# Residue replacements in a minibinder against UniProt P40896

The target is the protein with UniProt accession P40896, or a domain of it: MLMPKSVALLRIRYTLEAALARGFTTVRDCGGAEGFLKAEIRQGSLNGPRLITCGHAISQTGGHGDLRSGALPASAFDSCSCHFGQVGVVADGVPECYKAAREEFRRGADFIKIMGGGGVASPTDKISNKQFCDDEIKALVDVANSYHTYVTAHAYTAEAIQNCIKLGVKGIEHGNLLDERTAELMAELGCYLTPTLVTYKVMGSDQFSAFLGPENSRKNTEVLYKGIDAMKIAQKKKVKICFGSDLLGPLYGYQTQEFRIRGKVQTTQEILLSATVTPAEMNGLGDKLGQIKPGFIADLLMMKSNPLDDITILDEPESNILFVMKEGRIY

The starting minibinder is: GSKVRITIYIFPGVSPELAEKLKEALKELAKELGAKLEVEIRVENGIIKLEVKIDSPEAEKLAEEILMLLFELIYELMEE

Predicted complex (target, then binder):
Amino acid sequence: MLMPKSVALLRIRYTLEAALARGFTTVRDCGGAEGFLKAEIRQGSLNGPRLITCGHAISQTGGHGDLRSGALPASAFDSCSCHFGQVGVVADGVPECYKAAREEFRRGADFIKIMGGGGVASPTDKISNKQFCDDEIKALVDVANSYHTYVTAHAYTAEAIQNCIKLGVKGIEHGNLLDERTAELMAELGCYLTPTLVTYKVMGSDQFSAFLGPENSRKNTEVLYKGIDAMKIAQKKKVKICFGSDLLGPLYGYQTQEFRIRGKVQTTQEILLSATVTPAEMNGLGDKLGQIKPGFIADLLMMKSNPLDDITILDEPESNILFVMKEGRIY
Amino acid sequence: GSKVRITIYIFPGVSPELAEKLKEALKELAKELGAKLEVEIRVENGIIKLEVKIDSPEAEKLAEEILMLLFELIYELMEE
């Protein structure tokens, strides 16, 4: 194995402190962050962003969140998982979906993340896959609604996205292959899109392309070139767009490059709102976070230069951020 | 006597009400610092553009102090 628990904890601390230093005062985690991290940040034992968490992403057997090799027995997920490395859990059928979602809320989740379509880096699925039956998705949505929150789904293709949002899923992660009809439907239903273009750019670079293996490299290439066009479509159709990077492990340092990539598609004001107002609204915090108004939580950045004139300033945070304030405290 | 002009943009979600409070607070700050400050403020598209012209023998040093005090002032106004 596997990294000792003490080394894993030091890496998590470093990652959280680095994200805060890069100006991210709130981070939404779509798998792997546990409730104890939120408590330690709240208590001041760790310096880091405010965390909005789903606990584990919920996947069908053989779906994107099921990271088991096809050669392992079905029970291997439960026995081989480690608390700090486990991103997802498997649920098949309506009763298991109810239980999985309720368990995440019991453990402190703020929302439910599901795998509604296939992925790039997973061993046993294809990007074209639709994942979960309709009644399973509806079950997950029903549980989230009973907790007055939402389901967000990993999905790339127009078909997977439409299936999810028609069943009440409020958010779509990635969405690189959406089309105009899908964007129109997302806007009509008030859904949120969180594109994550930087992860595909980095994983497709010469430095990292071998990490994926041949099949996953081909999947990554397909989504890389389509993702910018998909965001243009979403912007044109007035889909609510949030900021995200979807970076794993040692790649986390590239997260601010998402600002630079977005600059090719969105105005500077649109990008800044996608990282402040829109995600606060998505998470039910629109009256508390994301704006500089009386009664809002004092999460502030003082920048050396104006990112409204040049968004790439945010991709150089060490040179351009003078102060980071979270909850009135300067870090 | 030196003259320095600083331009400050505040975003997002700002209001004309916040802008007026900032203008008033900067005028009080000018009295405390004994400096001539000309403050111009506009609100457009949810952005406050704030220009402060400083006429003082130590205008550059004072500009840095004003930036720090402005950051703290915004925090205080948010707590209201």
């Amino acid at each position: 194995m596997l990294m000792p628990k003490s080394v894993a904890l030091l890496r998590i601390r470093y990652t959280l402190e680095a994200a805060l230093a890069r100006g991210f005062t709130t981070v939404r985690d779509c798998g792997g962050a546990e409730g104890f991290l939120k408590a330690e940040i709240r208590q001041g034992s760790l310096n880091g962003p405010r965390l909005i968490t789903c606990g584990h992403a919920i996947s069908q057997t053989g779906g994107h969140g099921d990271l088991r090799s096809g050669a392992l027995p079905a029970s291997a997920f439960d026995s081989c998982s480690c608390h700090f490395g486990q991103v997802g859990v498997v649920a098949d059928g309506v009763p298991e979906c109810y239980k999985a979602a309720r368990e995440e809320f019991r453990r402190g989740a703020d929302f439910i993340k599901i795998m509604g379509g296939g992925g790039v880096a997973s061993p046993t699925d294809k990007i074209s896959n639709k994942q979960f039956c309709d009644d399973e998705i509806k079950a997950l949505v029903d549980v989230a609604n009973s907790y007055h929150t939402y389901v967000t789904a990993h999905a790339y293709t127009a078909e997977a996205i439409q299936n999810c949002i028609k069943l009440g899923v409020k958010g779509i992660e990635h969405g690189n292959l959406l089309d105009e009809r899908t964007a129109e439907l997302m806007a009509e239903l008030g859904c949120y899109l969180t594109p994550t273009l930087v992860t595909y750019k980095v994983m497709g670079s010469d430095q990292f392309s071998a990490f994926l293996g041949p099949e996953n490299s081909r999947k990554n290439t397909e989504v890389l070139y389509k993702g910018i066009d998909a965001m243009k479509i979403a912007q044109k159709k007035k889909v609510k767009i949030c900021f995200g990077s979807d970076l794993l492990g040692p790649l986390y340092g590239y997260q601010t490059q998402e600002f630079r990539i977005r600059g090719k598609v969105q105005t500077t004001q649109e990008i800044l709102l996608s990282a402040t107002v829109t995600p606060a609204e998505m998470n039910g915090l629109g009256d508390k976070l994301g704006q500089i108004k009386p009664g809002f939580i004092a999460d502030l950045l003082m920048m050396k230069s104006n990112p409204l004139d040049d968004i790439t300033i945010l991709d150089e945070p060490e040179s351009n951020i003078l102060f980071v304030m979270k909850e009135g405290r300067i870090y | 006597g030196s003259k320095v002009r600083i331009t400050i943009y505040i975003f997002p979600g700002v209001s004309p009400e916040l802008a007026e409070k900032l203008k008033e607070a900067l005028k009080e700050l000018a009295k405390e610092l004994g400096a001539k400050l000309e403050v111009e403020i506009r609100v457009e598209n949810g952005i406050i553009k704030l220009e402060v012209k400083i006429d003082s023998p130590e205008a550059e040093k004072l500009a840095e102090e004003i930036l720090m005090l402005l950051f703290e002032l915004i925090y205080e106004l948010m707590e209201e």

All structures and outcomes here are computed predictions, and no binding has been measured.

1. In the starting binder, Phe11 on the first strand rests against target Gln269, Leu272, Leu273 and Leu308. Pro12, in the following loop, meets target Leu273 and Val277 and shares a backbone hydrogen bond with Ile292. What follows from Phe11→Leu with Pro12→Thr? The candidate scores below the starting design, which remains the parent, meaning the best design so far and the one that receives the next replacements. The altered binder cannot be placed reliably on the target. A smaller side chain and a looser loop could each contribute.

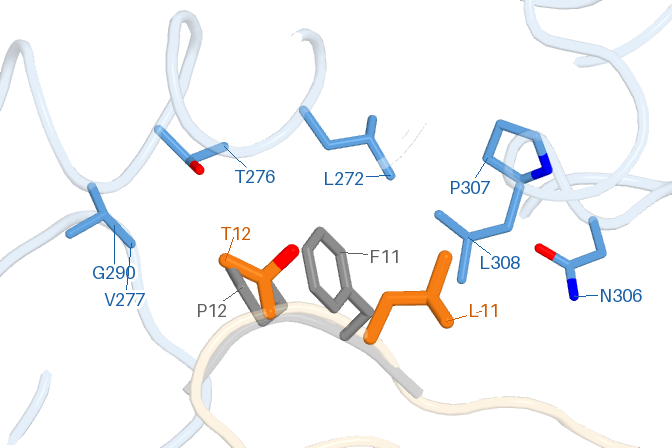
Binder Phe11→Leu and Pro12→Thr, with old side chains in gray, new ones in orange, and target residues including Leu272, Val277 and Leu308 in blue. In every panel, a dashed line is a polar contact in that particular model; a bond that most other predictions lack is treated as absent in the text.

2. Binder Ile10 lies against target Ile292, Phe11 occupies its leucine-rich patch, and loop residue Lys36 has no lasting contact. How does a candidate with Ile10→Phe, Phe11→Leu and Lys36→Glu fare? It scores far below the parent and is dropped. Again no dependable binding arrangement emerges. Reshaping adjacent interface residues may spoil the strand's fit, though the charge reversal cannot be excluded as a cause.

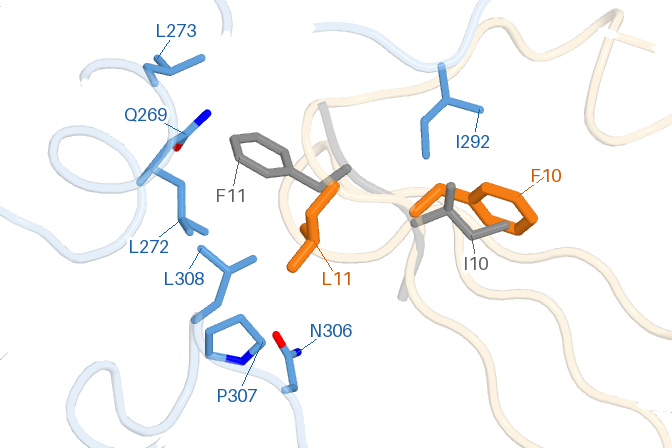
Binder Ile10→Phe and Phe11→Leu, with target residues including Leu272, Leu273, Ile292 and Leu308.

3. On the binder's second helix, Ile74 touches target Leu300, while Leu70 has no regular partner. What if Leu70→Met and Ile74→Phe accompany Phe11→Leu? The combination is probably harmful to predicted binding, and the parent stays. Phe74 reaches target Ile292 as well as Leu300, and Met70 grazes Met302. Leu11 only brushes target Leu272 and Ile292, and binder Pro12 loses its hydrogen bond. Leucine may be too small to stand in for the ring, although it is never tested alone.

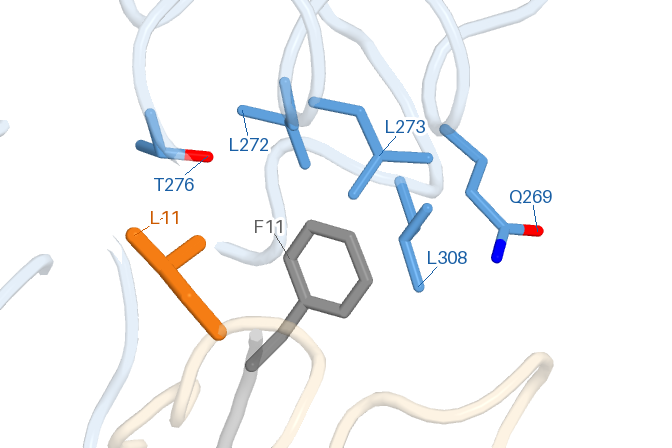
Binder Phe11→Leu beside target Gln269, Leu272, Leu273, Thr276 and Leu308.

4. Binder Ile8 on the first strand, Ser15 in the loop and Ala63 on the second helix all lack steady contact with the target. What do Ile8→Phe, Ser15→Asp and Ala63→Arg do together? They are expected to enhance affinity greatly, and this candidate becomes the parent. Phe8 meets target Met302, while Asp15 forms a backbone hydrogen bond with target Ile292 and lies against Lys293 and Pro294. Arg63 finds no consistent partner. Binder Tyr9 gains a backbone hydrogen bond with target Met303 and contact with Lys304 and Ser305, while binder Phe11 and Pro12 give up some packing. Better backbone pairing may underlie the gain, but no single replacement can be credited.

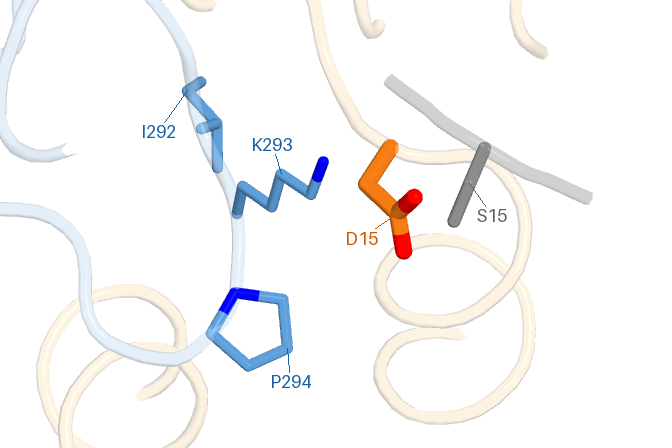
Binder Ser15→Asp beside target Ile292, Lys293 and Pro294.

5. Binder Tyr9 now runs along the target from Met303 to Asn306, and Leu77 on the second helix just reaches target Pro294. What is the effect of Tyr9→Ser with Leu77→Phe? The candidate is predicted to bind much more weakly and is not kept. The binder shifts: Ser9 hydrogen-bonds to target Asn306, the backbone bond to Met303 disappears, and binder Phe8 and Ile10 leave target Met302. Phe77 settles against target Lys293 and Pro294. The tyrosine ring may help seat the strand, or the added bulk at position 77 may displace the binder.

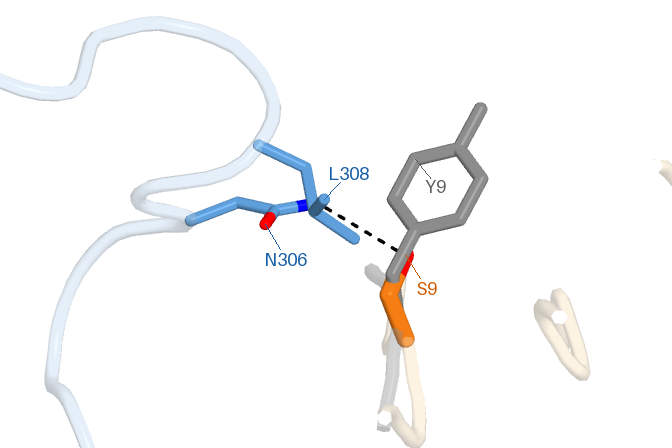
Binder Tyr9→Ser near target Asn306 and Leu308, with the old binder laid onto the new pose.

6. Lys53, on the binder's third strand, makes no persistent contact with the target. How does Lys53→Arg compare with the parent? It scores about level, so the parent is retained. Arg53 also has no steady partner, although the contacts of binder Phe11 and Pro12 rearrange somewhat. Exchanging one positive side chain for another outside the interface plausibly matters little.

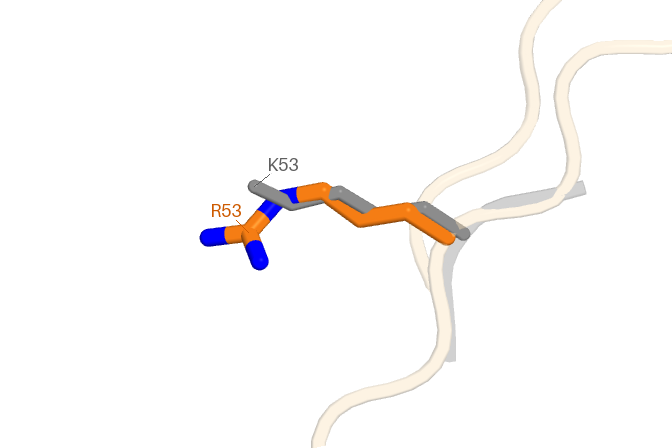
Binder Lys53→Arg, with no target residue near enough to be drawn.

7. Met68, on the binder's second helix, leans on target Phe323 and Ile330. What does Met68→Tyr bring? Predicted affinity is essentially unchanged, and methionine stays. Tyr68 keeps target Ile330 but not Phe323, which also loses touch with binder Glu64 and Leu67. This suggests that these particular contacts contribute little, or that the new ring compensates for them.

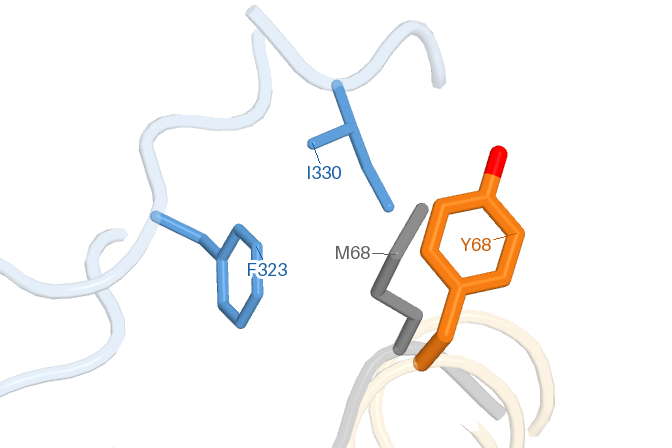
Binder Met68→Tyr beside target Phe323 and Ile330.

8. Binder Asp15 bonds to the backbone of target Ile292 and touches Lys293 and Pro294, whereas Ala30 on the binder's first helix has no stable contact. Where do Asp15→Ser and Ala30→Lys leave the design? They are expected to help slightly, and both pass into the new parent. Ser15 keeps the hydrogen bond and the contact with target Lys293, and binder Glu17 now meets Pro294. Aspartate thus appears dispensable, as suits a bond made by the main chain. Which replacement supplies the small gain is unresolved.

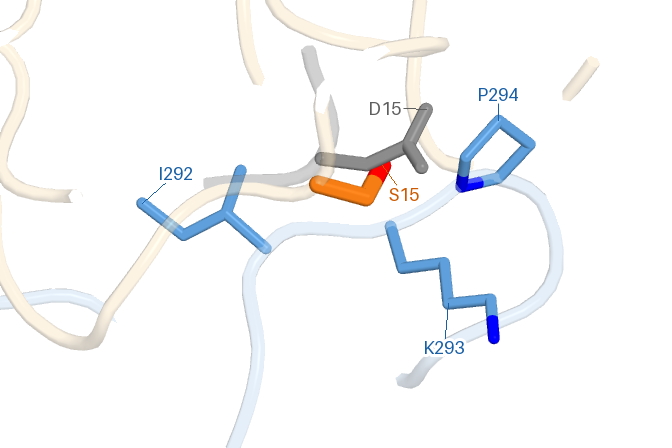
Binder Asp15→Ser beside target Ile292, Lys293 and Pro294.

9. Binder Gly13 shares a backbone hydrogen bond with target Ile292. On the second helix, Phe71 covers target Leu300 to Met302, Phe323 to Met325 and Ile330, and Tyr75 meets target Ala298, Met325 and Gly328. What comes of Gly13→Ile, Phe71→Trp and Tyr75→Arg? The set is expected to reduce affinity, and the parent stands. Ile13 keeps the bond and adds target Leu272 and Leu273, while binder Phe11 loses Leu272. Trp71 no longer touches target Val324, and Arg75 misses Ala298. Isoleucine may crowd Phe11, and a larger ring or a charge may suit this nonpolar surface less well, but the effects cannot be separated.

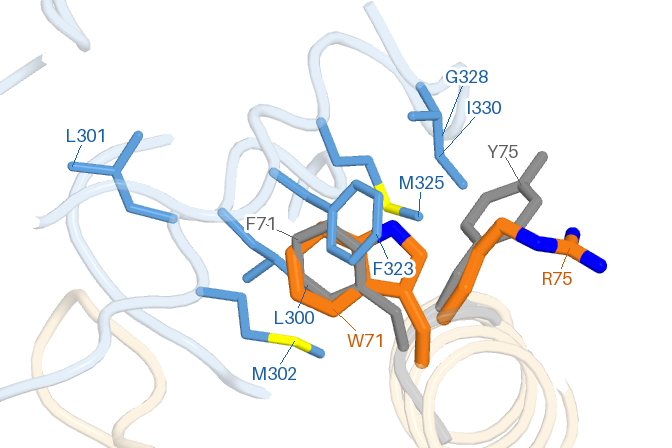
Binder Phe71→Trp and Tyr75→Arg, with target residues including Leu300, Met302, Phe323, Met325 and Gly328.

10. Lys21 on the binder's first helix skims target Pro294, and binder strand residues Ser2 and Lys49 have no regular contacts. What happens with Ser2→Asp, Lys21→Arg and Lys49→Arg? The replacements are predicted to be harmless but offer no advantage, and they are not carried forward. Arg21 rests more fully on target Pro294, while the other two remain unengaged. That extra contact seems to be worth little.

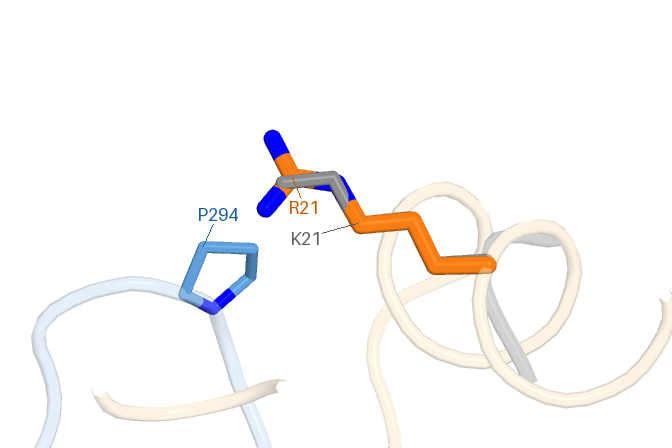
Binder Lys21→Arg beside target Pro294.

11. With binder Lys49 outside the interface and Met68 against target Phe323 and Ile330, how do Lys49→Arg and Met68→Lys perform? The candidate scores about the same as the parent, which is kept. Arg49 makes no lasting contact, and binder Phe71 loses target Val324. Lys68 retains the methionine's partners, presumably through the hydrocarbon part of its side chain. Together with the tyrosine result, this points to a tolerant position.

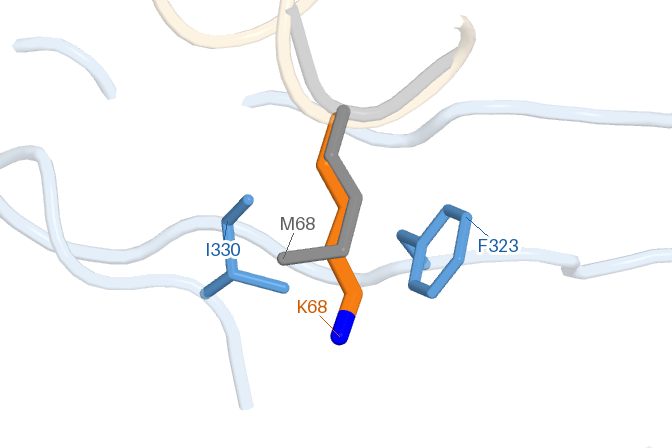
Binder Met68→Lys beside target Phe323 and Ile330.

12. Binder Phe8 sits against target Met302. What does Phe8→Ile, a return to the starting residue, do alone? It is predicted to be neutral, and the parent is unchanged. Ile8 touches target Met302 too, so either hydrophobic side chain appears adequate. The large gain of candidate 4 evidently does not need this ring in order to persist.

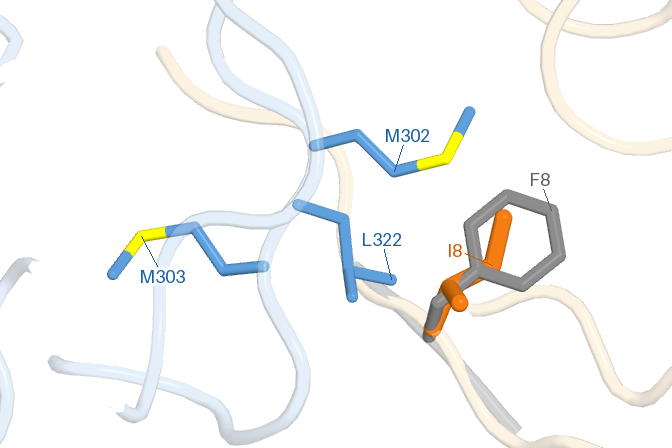
Binder Phe8→Ile beside target Met302, Met303 and Leu322.

13. In the parent, Phe8 still meets target Met302, Lys21 lightly touches target Pro294, and Lys61 on the second helix has no steady partner. What results from combining Phe8→Ile, Lys21→Arg and Lys61→Arg? This candidate is predicted to bind slightly more tightly and becomes the parent. Ile8 holds on to target Met302, neither arginine engages the target consistently, and binder Leu67 loses target Phe323. The contacts do not explain the improvement.

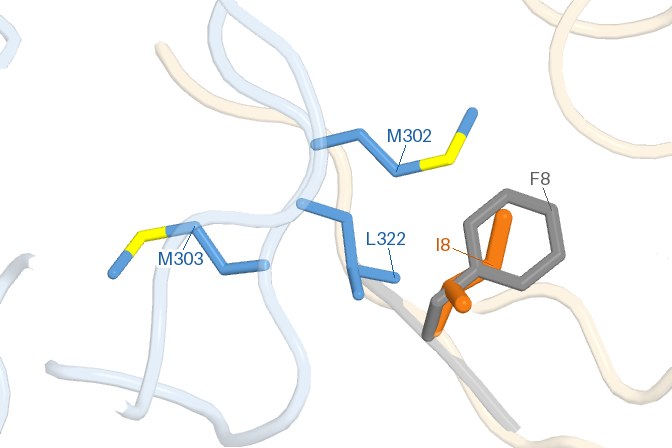
Binder Phe8→Ile, shown with target Met302, Met303 and Leu322.

14. Binder Phe11 now lies against target Leu272, Thr276 and Leu301 and shares a backbone hydrogen bond with Leu301. Ser15 bonds likewise to target Ile292 and touches Lys293. How does the design respond to Phe11→Trp and Ser15→Ile? The pair is expected to hurt badly and is rejected. The binder moves, leaving Trp11 on target Leu272 and Leu273 and Ile15 on Pro294, without their backbone bonds. Binder Pro12 gains a bond to target Ile292, but Tyr9 loses its bond to Met303 and Ile8 leaves Met302. The larger ring, the branched loop residue or both may push the strand out of alignment.

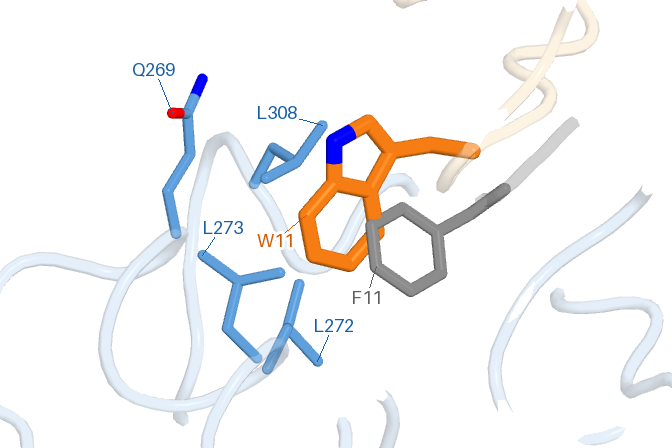
Binder Phe11→Trp near target Gln269, Leu272, Leu273 and Leu308, with the old binder laid onto the new pose.

The best design overall is candidate 13, which scores far above the start: GSKVRITIYIFPGVSPELAERLKEALKELKKELGAKLEVEIRVENGIIKLEVKIDSPEAERLREEILMLLFELIYELMEE

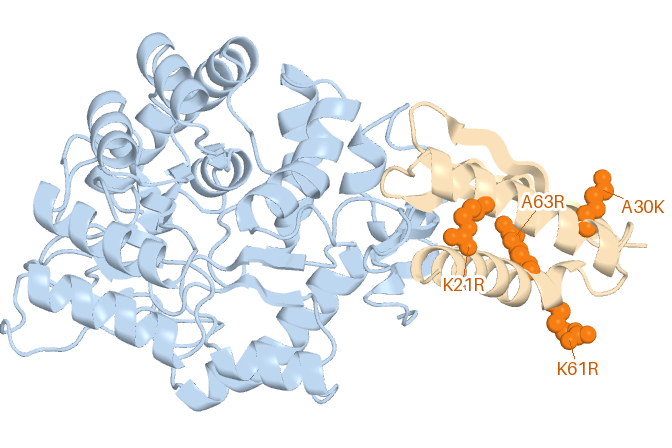
The final complex, with the target in pale blue, the binder in pale orange, and side chains that differ from the start as orange spheres.

This design carries Lys21→Arg, Ala30→Lys, Lys61→Arg and Ala63→Arg, and its interface is predicted with confidence. None of these residues contacts the target steadily, so any benefit from them is presumably indirect, perhaps through helix stability or overall charge.

The predictions favor a binder whose first strand and following loop pair with the target's backbone: Tyr9 with target Met303, Phe11 with Leu301, and Gly13 and Ser15 with Ile292. Along this stretch of the binder, they favor isoleucine or phenylalanine at position 8, and keeping Tyr9, Ile10, Phe11 and Pro12. Position 15 accepts a small polar residue, serine or aspartate. On the second helix, aromatic Phe71 and Tyr75 and nonpolar Leu67, Ile74 and Met78 cover the target's hydrophobic surface around Leu300, Met302, Phe323 and Met325, while position 68 tolerates methionine, tyrosine or lysine.

The predictions most disfavor changes that unseat the strand. Binder residues to avoid include leucine or tryptophan at 11, serine at 9, phenylalanine at 10 and isoleucine at 15, as well as the combination of Ile13, Trp71 and Arg75. Each was tried only alongside other replacements, so its individual cost remains an inference.